Side-chain preferences of a nanobody modelled against a MoaD/ThiS family protein

A helical leucine lies at the centre of the site considered here, where residues from each of the nanobody's binding loops converge on it. It belongs to the target, a MoaD/ThiS family protein from Chloroflexota, and is flanked by a glutamate, a proline and the exposed edge of a strand. Every structure and every effect on binding described here is computed rather than measured.

Target sequence: MTVRFTGELRSLAGQGSMLLSLEEGATLRDAIVAAGELASPAFAEQAIRPFLEGKPGVPLLLLNRRLCSGSELDRMVGEGDVVAFVLPMEGG

Starting nanobody sequence: EVQLVESGGGLVQPGGSLRLSCTTSTSLFDFPILGWYRQAPGKQRELVASITPRGVRQYADSMKGRFTISRDNARNTVFLEMNNLTTEDTAVYYCNAAEDIPDYGRVNYWGQGTQVTVSS

The two are predicted to dock like this:
Amino acid sequence: MTVRFTGELRSLAGQGSMLLSLEEGATLRDAIVAAGELASPAFAEQAIRPFLEGKPGVPLLLLNRRLCSGSELDRMVGEGDVVAFVLPMEGG
Amino acid sequence: EVQLVESGGGLVQPGGSLRLSCTTSTSLFDFPILGWYRQAPGKQRELVASITPRGVRQYADSMKGRFTISRDNARNTVFLEMNNLTTEDTAVYYCNAAEDIPDYGRVNYWGQGTQVTVSS
């Protein structure tokens, strides 16, 4: 599966995209936790942790171009899926 | 104190395969991320593959499924299986272990590297 980082999130993550291989049965939570861990401690603390805690101002999460909320983190993901972290529109 | 020792490098013909291994002086459970990087002459060191303690693997896009990273926590060892090698894979390959320290950041430990040469 692929993880993409957009805008200023690319600098925080240290890369624009990430190709992951997860075990069968992995969830969206497993994927974003691993993405944060592999990207950087700063991304994990500033983007992943606040999102998991439901805090305002966190990046939006898309799964296959569909917006996902924290309530959907137990959905299964696998090969071919694309997760994207995008920043909300300016003016917030 | 932390030592990473690579082995398995060498000379191989195009289309060939190699398996790199790296043994650490400490338990792999002490490090969240293990990885392999490479540096070709005149280029910067680049990620080849990395693996989390829970087995999630990351690969550079250019590997095209030719390379596989794995780890054996019981033997403090990380592996890189490289298949269908080309001359563009010629580089020094470095083993890496990353430790995340709260409020400080990521500390990287490196081996001395092992030369992989793909040549007719």
């Amino acid at each position: 599966m692929t993880v993409r980082f957009t805008g200023e999130l690319r600098s925080l993550a240290g890369q624009g995209s990430m190709l992951l291989s997860l075990e069968e049965g992995a969830t969206l939570r497993d994927a974003i936790v691993a993405a944060g861990e592999l990207a950087s401690p700063a991304f994990a603390e500033q983007a992943i942790r606040p999102f998991l805690e439901g805090k305002p101002g966190v990046p939006l999460l898309l799964l296959n171009r569909r917006l996902c909320s924290g309530s959907e983190l137990d959905r299964m993901v696998g090969e071919g899926d694309v997760v994207a972290f995008v920043l909300p529109m300016e003016g917030g | 104190e932390v030592q990473l020792v690579e082995s398995g490098g060498g000379l191989v013909q195009p289309g060939g395969s190699l398996r790199l291994s790296c043994t650490t002086s400490t338990s792999l459970f002490d490090f969240p991320i293990l990885g392999w990087y490479r540096q070709a002459p005149g280029k910067q060191r680049e990620l080849v593959a990395s693996i989390t303690p829970r087995g999630v693997r990351q690969y550079a896009d250019s590997m095209k499924g030719r390379f596989t990273i794995s780890r054996d926590n019981a033997r403090n060892t990380v592996f890189l299986e490289m298949n269908n090698l080309t001359t563009e894979d010629t580089a020094v390959y470095y083993c890496n272990a990353a430790e995340d320290i709260p409020d400080y950041g990521r500390v990287n430990y490196w081996g001395q590297g092992t030369q992989v040469t793909v040549s007719s």

In the starting model, that leucine, Leu38, meets the binder's Ile33 in CDR1 and Thr52 and Gln58 in CDR2. CDR2 also runs along the target strand, with Arg57 and Tyr59 forming main-chain hydrogen bonds to the target's Ser21 and Leu19, respectively. In CDR3, Asp100 and Arg106 rest against the target's Pro41. Each candidate carries mutations in the binder and is compared with the running best from which it is made, initially this starting design.

1. Valine in place of Ile33, arginine in place of Thr52 and tryptophan in place of Gln58 are together predicted to weaken binding greatly. The original residues all touch the target's Leu38, and the candidate has no reliable placement on the target. Two much larger side chains may crowd the leucine, although the combination cannot show which mutation is responsible.

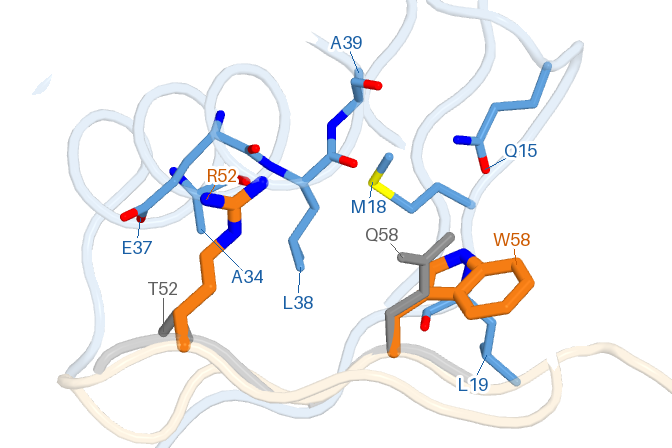
Tryptophan in place of Gln58 and arginine in place of Thr52 are overlaid on the earlier pose, with old side chains gray, new ones orange and target residues, including Gln15, Met18 and Leu38, blue. These views use one predicted model apiece and draw its polar contacts as dashes; some don't hold up in repeat predictions, and the text doesn't count them.

2. With isoleucine in place of Val56 in CDR2, the candidate comes out far behind in the prediction. The valine fits between strand and helix, against the target's Leu20, Leu22 and Ala34, whereas the isoleucine variant yields no dependable complex. Since both side chains are hydrophobic and beta-branched, the added carbon probably exceeds the available space.

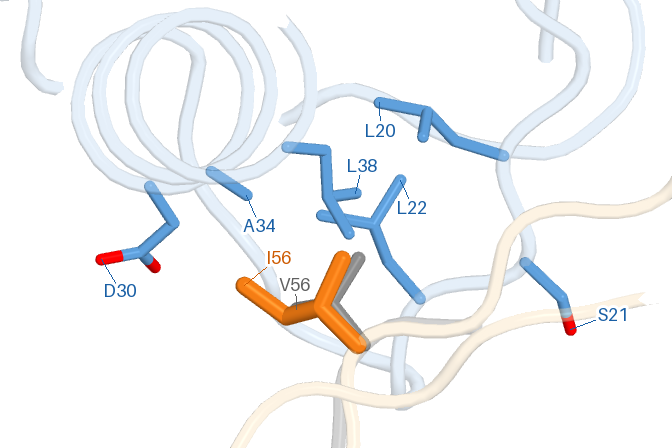
Isoleucine in place of Val56 is superimposed on the earlier pose beside the target's Leu20, Leu22 and Ala34.

3. Threonine in place of Ile33 is expected to reduce affinity sharply. The isoleucine lies against the target's Glu37 and Leu38, and with threonine the binder's position becomes uncertain. Threonine is both shorter and more polar, and its hydroxyl is plausibly a poor neighbour for leucine. The starting design remains the running best.

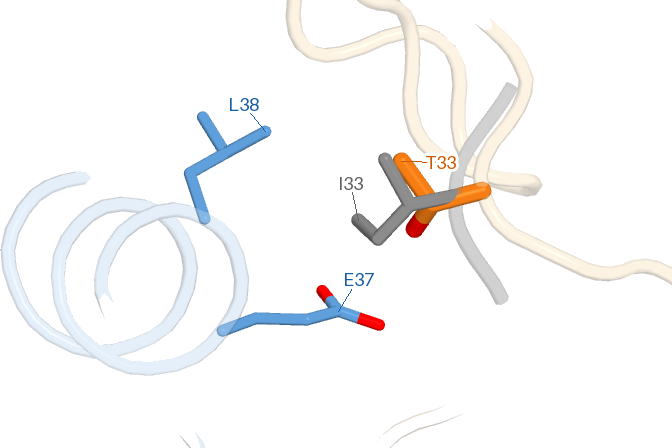
Threonine in place of Ile33 appears on the earlier pose with the target's Glu37 and Leu38.

4. Serine in place of Gly105 in CDR3 is predicted to be beneficial. Either residue only grazes the target's Pro41, but the binder's neighbouring Tyr104 now settles against Pro41 and Glu45, while its Val56 loses contact with the target's Leu20. Serine allows less backbone freedom than glycine and may favor a loop shape that presents the tyrosine. This candidate becomes the running best.

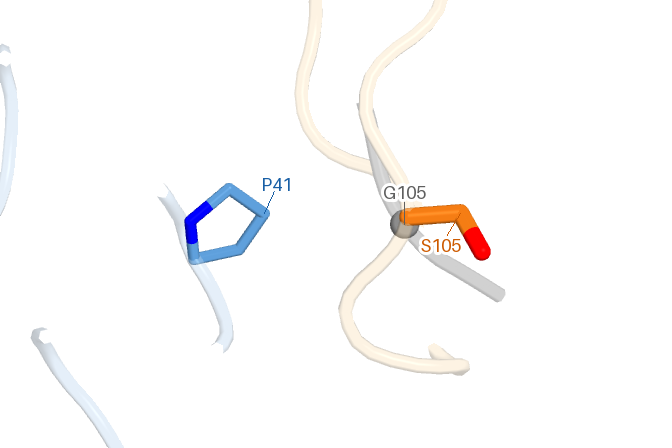
Serine in place of Gly105 is shown beside the target's Pro41.

5. Isoleucine in place of Val56, now alongside Ser105, is predicted to weaken binding. Both residues touch the target's Leu22 and Ala34, so the contacts alone do not explain the loss. The extra carbon finds no new partner and may strain an already close fit. Valine is retained.

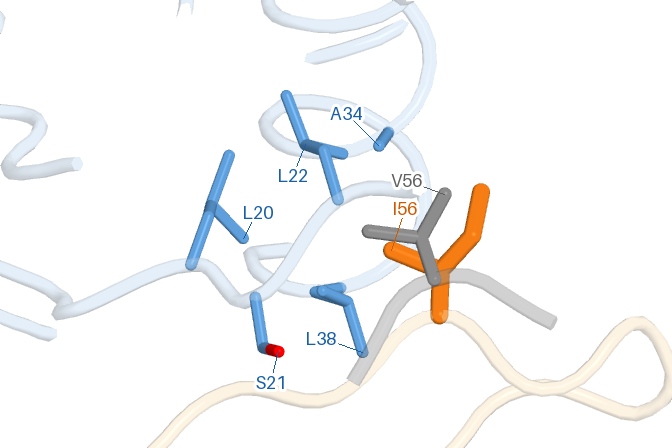
Isoleucine in place of Val56 is drawn among the target's Leu20, Leu22, Ala34 and Leu38.

6. Threonine in place of Gln58 is predicted to be strongly deleterious. The glutamine hydrogen-bonds to the target's Gln15 while lying against Met18 and Leu38, and no trustworthy arrangement emerges once it is replaced. Threonine can also form hydrogen bonds, but it is probably too short to span these partners.

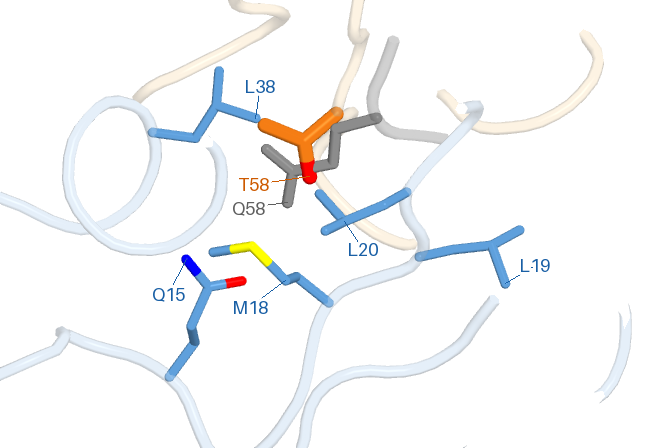
Threonine in place of Gln58 is shown with the target's Gln15, Met18 and Leu38.

7. The candidate with histidine in place of Gln58 comes out far behind in the prediction. It cannot be placed with confidence, leaving no clear counterpart to the glutamine's contacts with the target's Gln15, Met18 and Leu38. Histidine offers polar atoms and more reach than threonine, which suggests that the flexibility and geometry of the glutamine also matter. Gln58 stays.

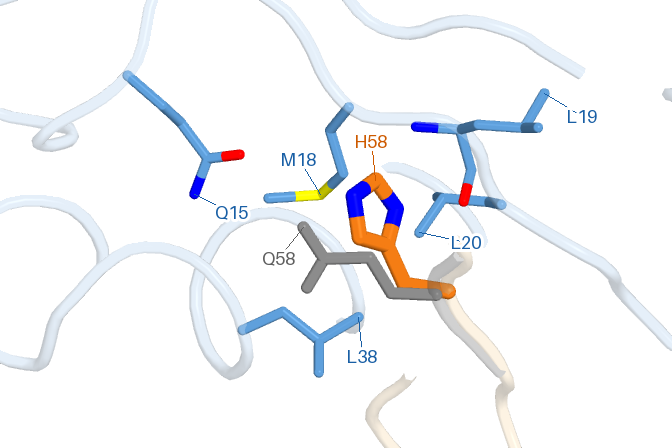
Histidine in place of Gln58 is laid onto the earlier pose near the target's Gln15, Met18 and Leu38.

8. Combining arginine in place of Thr52, serine in place of Arg57 and tryptophan in place of Ser105 is expected to reduce affinity greatly. In the running best, these positions respectively touch the target's Leu38, bond to its Ser21 backbone and brush its Pro41. The candidate has no well-defined binding mode. Added bulk at 52 or 105 is a plausible cause, but neither is tested alone.

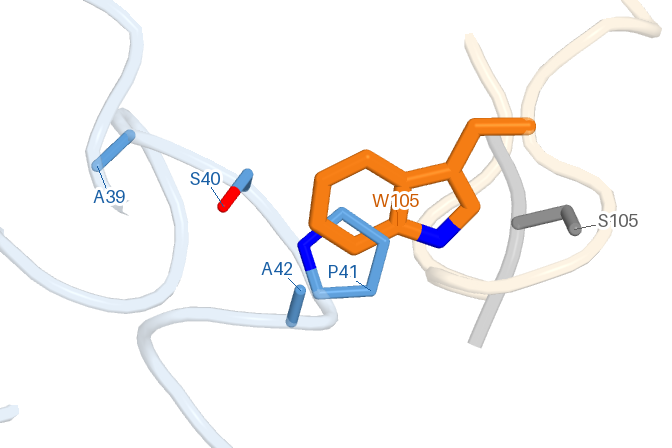
Tryptophan in place of Ser105 is overlaid on the earlier pose by the target's Ser40, Pro41 and Ala42.

9. Threonine in place of Ser50, serine in place of Arg54 and tyrosine in place of Arg106 are predicted to weaken binding severely. Ser50 and Arg54 only skim the target's Leu38 and Val33, respectively, whereas Arg106 hydrogen-bonds to the target backbone at Glu37 and Leu38. No reliable complex is obtained. Tyrosine cannot reproduce arginine's spread of hydrogen-bond donors, making it a likely, though unproven, source of the loss.

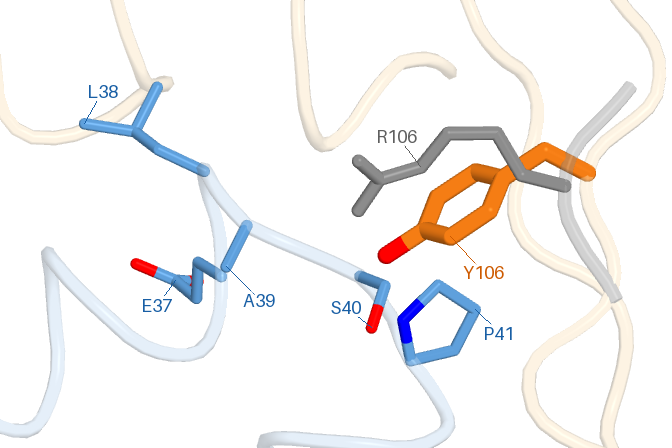
Tyrosine in place of Arg106 is set on the earlier pose with the target's Glu37, Leu38 and Pro41.

10. Glycine in place of Thr52, threonine in place of Val56 and phenylalanine in place of Tyr59 are together predicted to be neutral. Gly52 nearly loses touch with the target's Leu38, but Thr56 reaches it while keeping Leu22 and Ala34. Phe59 preserves the main-chain bond to the target's Leu19 and gives up contact with Ser21, and the binder's Ile33 parts from the target's Glu37. Gains and losses may offset one another, and the mutations are not carried forward.

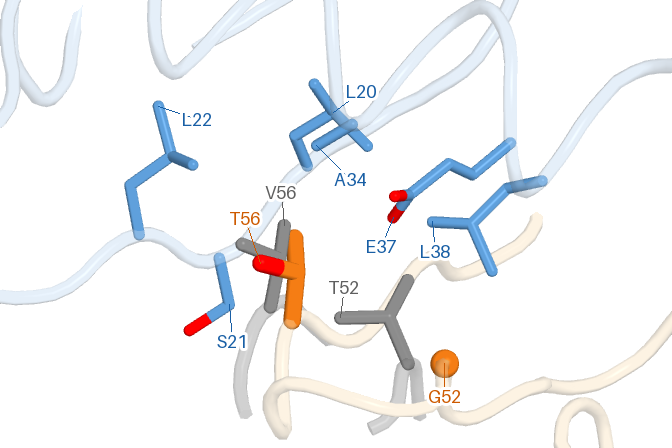
Threonine in place of Val56 and glycine in place of Thr52 appear with the target's Leu22, Ala34 and Leu38.

11. Valine in place of Ile33, on its own, is expected to enhance affinity. The smaller residue keeps contact with the target's Leu38 and no longer presses against Glu37, perhaps easing the fit. Valine and threonine are nearly the same shape, so the contrast with candidate 3 points to a need for nonpolar character, although the backgrounds differ at position 105. Val33 joins Ser105 in the running best.

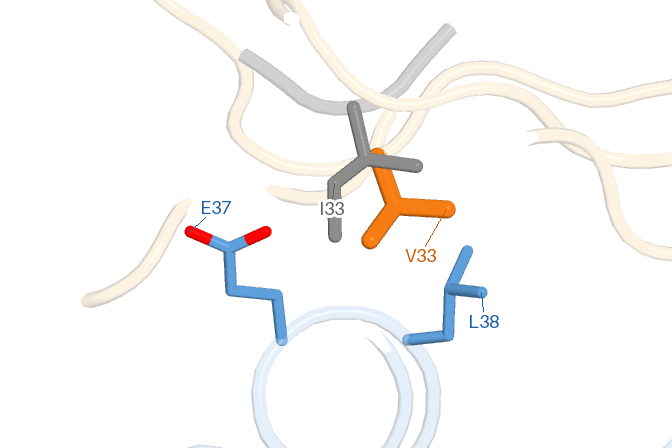
Valine in place of Ile33 is shown next to the target's Glu37 and Leu38.

12. With leucine in place of Val33, threonine in place of Arg54 and leucine in place of Asp100, the candidate comes out far behind in the prediction. In the running best, Arg54 now forms a salt bridge with the target's Glu37, while Val33 and Asp100 meet the target's Leu38 and Pro41, respectively. The candidate's orientation is unresolved. Loss of the charge pair, crowding at 33 and a nonpolar residue at 100 could each contribute.

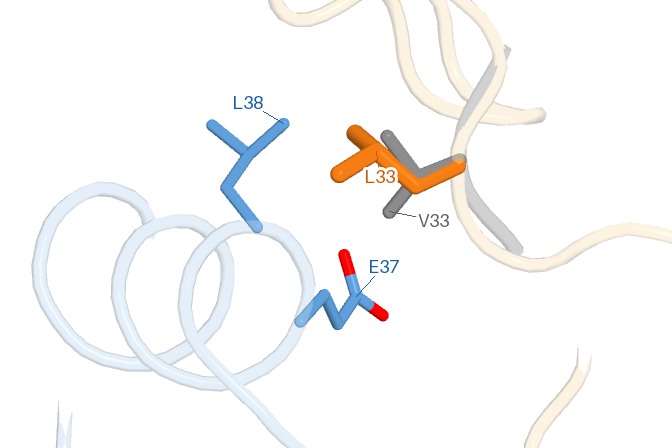
Leucine in place of Val33 is superimposed on the earlier pose near the target's Glu37 and Leu38.

13. Isoleucine in place of Val56, in the binder carrying Val33 and Ser105, is predicted to be deleterious. Its partners on the target remain Leu22 and Ala34, giving no direct explanation. The same direction of effect in three backgrounds nevertheless suggests a local limit on size, and valine is kept.

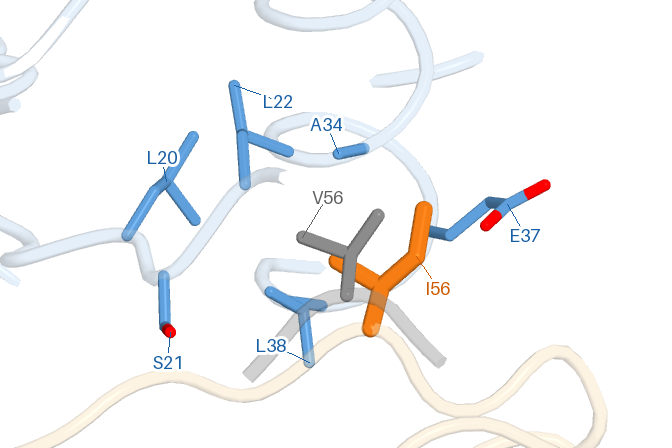
Isoleucine in place of Val56 is drawn with the target's Leu22, Ala34, Glu37 and Leu38.

14. Lysine in place of Arg57 is expected to leave affinity essentially unchanged. The hydrogen bond to the target's Ser21 persists, as is reasonable for an interaction between main-chain atoms, and the positive charge is conserved. The running best keeps arginine at this stage.

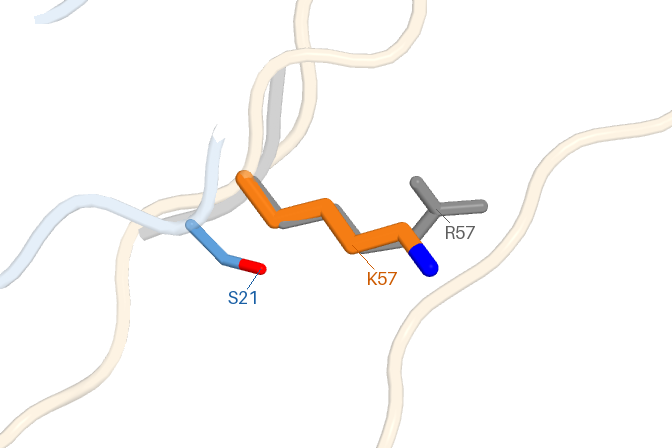
Lysine in place of Arg57 is shown opposite the target's Ser21.

15. Lysine in place of Arg57, glutamate in place of Asp100 and phenylalanine in place of Tyr104 are predicted to weaken binding greatly. Lys57 still bonds to the target's Ser21, and Glu100 still meets its Pro41. Phe104 stays against the target's Pro41 and Glu45 but lacks the hydroxyl that bonded to Glu45. The target's Leu38 also loses its contact with the binder's Val33 and its backbone bond to Arg106. Because lysine alone appears neutral, the CDR3 mutations are the likelier cause, though their effects cannot be separated.

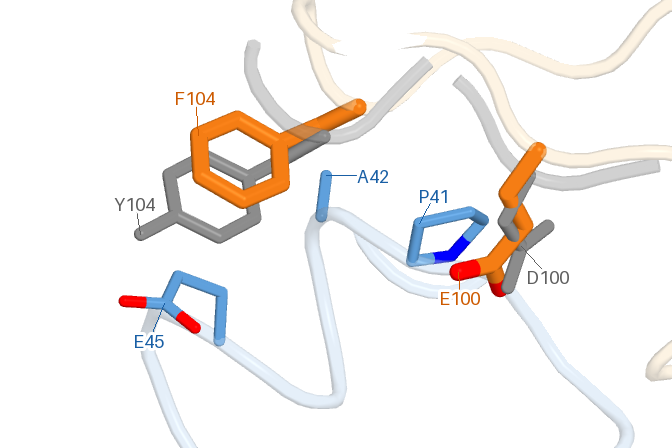
Phenylalanine in place of Tyr104 and glutamate in place of Asp100 appear beside the target's Pro41, Ala42 and Glu45.

16. The combination of asparagine in place of Val33, valine in place of Asp100 and tryptophan in place of Ser105 is predicted to be highly deleterious. The former contacts with the target's Leu38 and Pro41 give way to an uncertain placement. A polar amide beside the leucine would fit the pattern seen with threonine at 33, but either CDR3 mutation might also distort that loop.

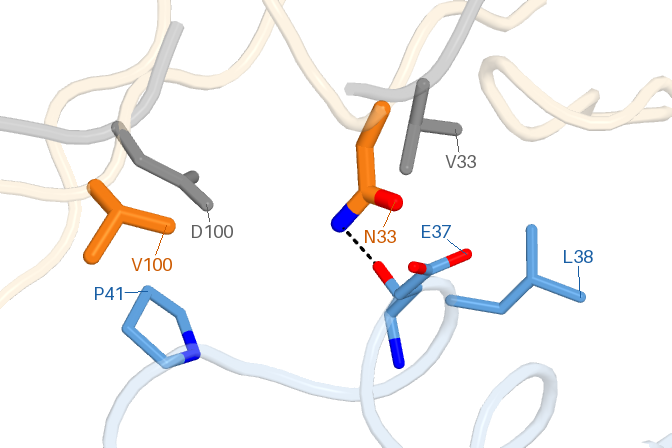
Asparagine in place of Val33 and valine in place of Asp100 are drawn with the target's Glu37, Leu38 and Pro41.

17. Serine in place of Phe29, threonine in place of Pro32 and lysine in place of Arg57 are predicted to strengthen binding. In CDR1, Thr32 rests against the target's Glu37, where proline made no lasting contact, and position 29 has no steady partner before or after. Lys57 maintains the backbone bond to the target's Ser21. The new contact or a reshaped CDR1 may account for the gain, but neither CDR1 mutation is isolated. All three mutations are carried forward.

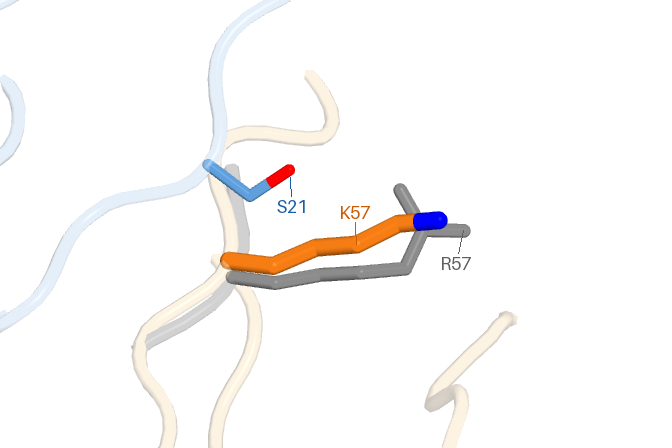
Lysine in place of Arg57 is drawn alongside the target's Ser21.

18. Isoleucine in place of Thr32, leucine in place of Thr52 and histidine in place of Arg106 are expected to reduce affinity sharply. The threonines lie against the target's Glu37 and Leu38, respectively, and the arginine bonds to the backbone of both. The candidate has no convincing position on the target. Histidine probably cannot reach those backbone atoms, and the larger hydrophobic residues may crowd the helix, so the cause remains ambiguous. The running best is unchanged.

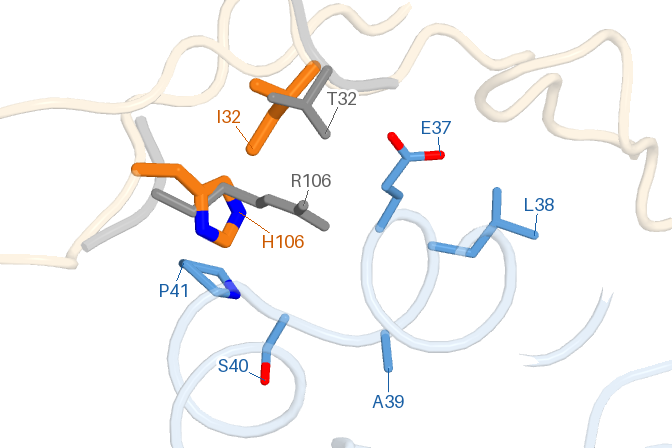
Histidine in place of Arg106 and isoleucine in place of Thr32 are overlaid on the earlier pose with the target's Glu37, Leu38 and Pro41.

The best design overall is candidate 17, which differs from the start by Ser29, Thr32, Val33, Lys57 and Ser105. It comes out far ahead of the starting design in the prediction, and its interface is modelled with confidence.

Final nanobody sequence: EVQLVESGGGLVQPGGSLRLSCTTSTSLSDFTVLGWYRQAPGKQRELVASITPRGVKQYADSMKGRFTISRDNARNTVFLEMNNLTTEDTAVYYCNAAEDIPDYSRVNYWGQGTQVTVSS

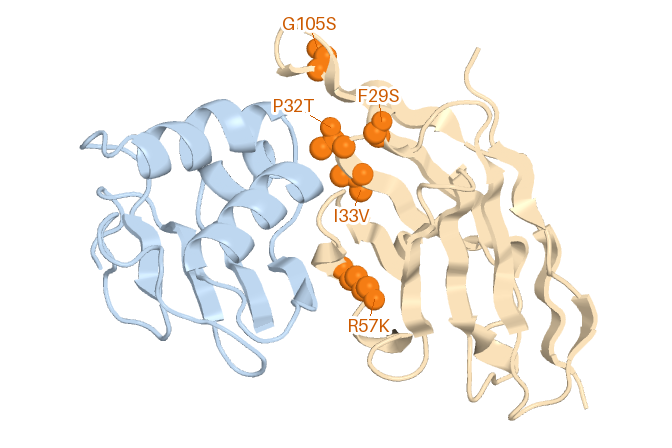
The whole final complex is shown with the target pale blue, the binder pale orange and the side chains that differ from the start as orange spheres.

The predictions favor a binder that fits compact side chains around the target's helix while pairing with its strand edge. Valine is preferred at binder position 33, against the target's Leu38, and at 56, against its Leu22 and Ala34. Threonine suits position 52, and glutamine at 58 links the target's Gln15 with Met18 and Leu38. Binder positions 57 and 59 hold the strand through their main chains, with either arginine or lysine accepted at 57, and framework Lys64 adds contact with the target's Leu19.

Around this core, the favored design meets the target's Glu37 with Thr32 and the positive charge of Arg54, and bonds to the helix backbone through Arg106. Its Asp100 and Tyr104 cover the target's Pro41, with the tyrosine also bonding to Glu45 and Ser105 apparently supporting the loop. The predictions argue most directly against threonine at 33, isoleucine at 56, and threonine or histidine at 58. They also disfavor bulky residues at 52 or 105 and replacement of Arg54, Asp100, Tyr104 or Arg106, although that advice rests only on combined mutations.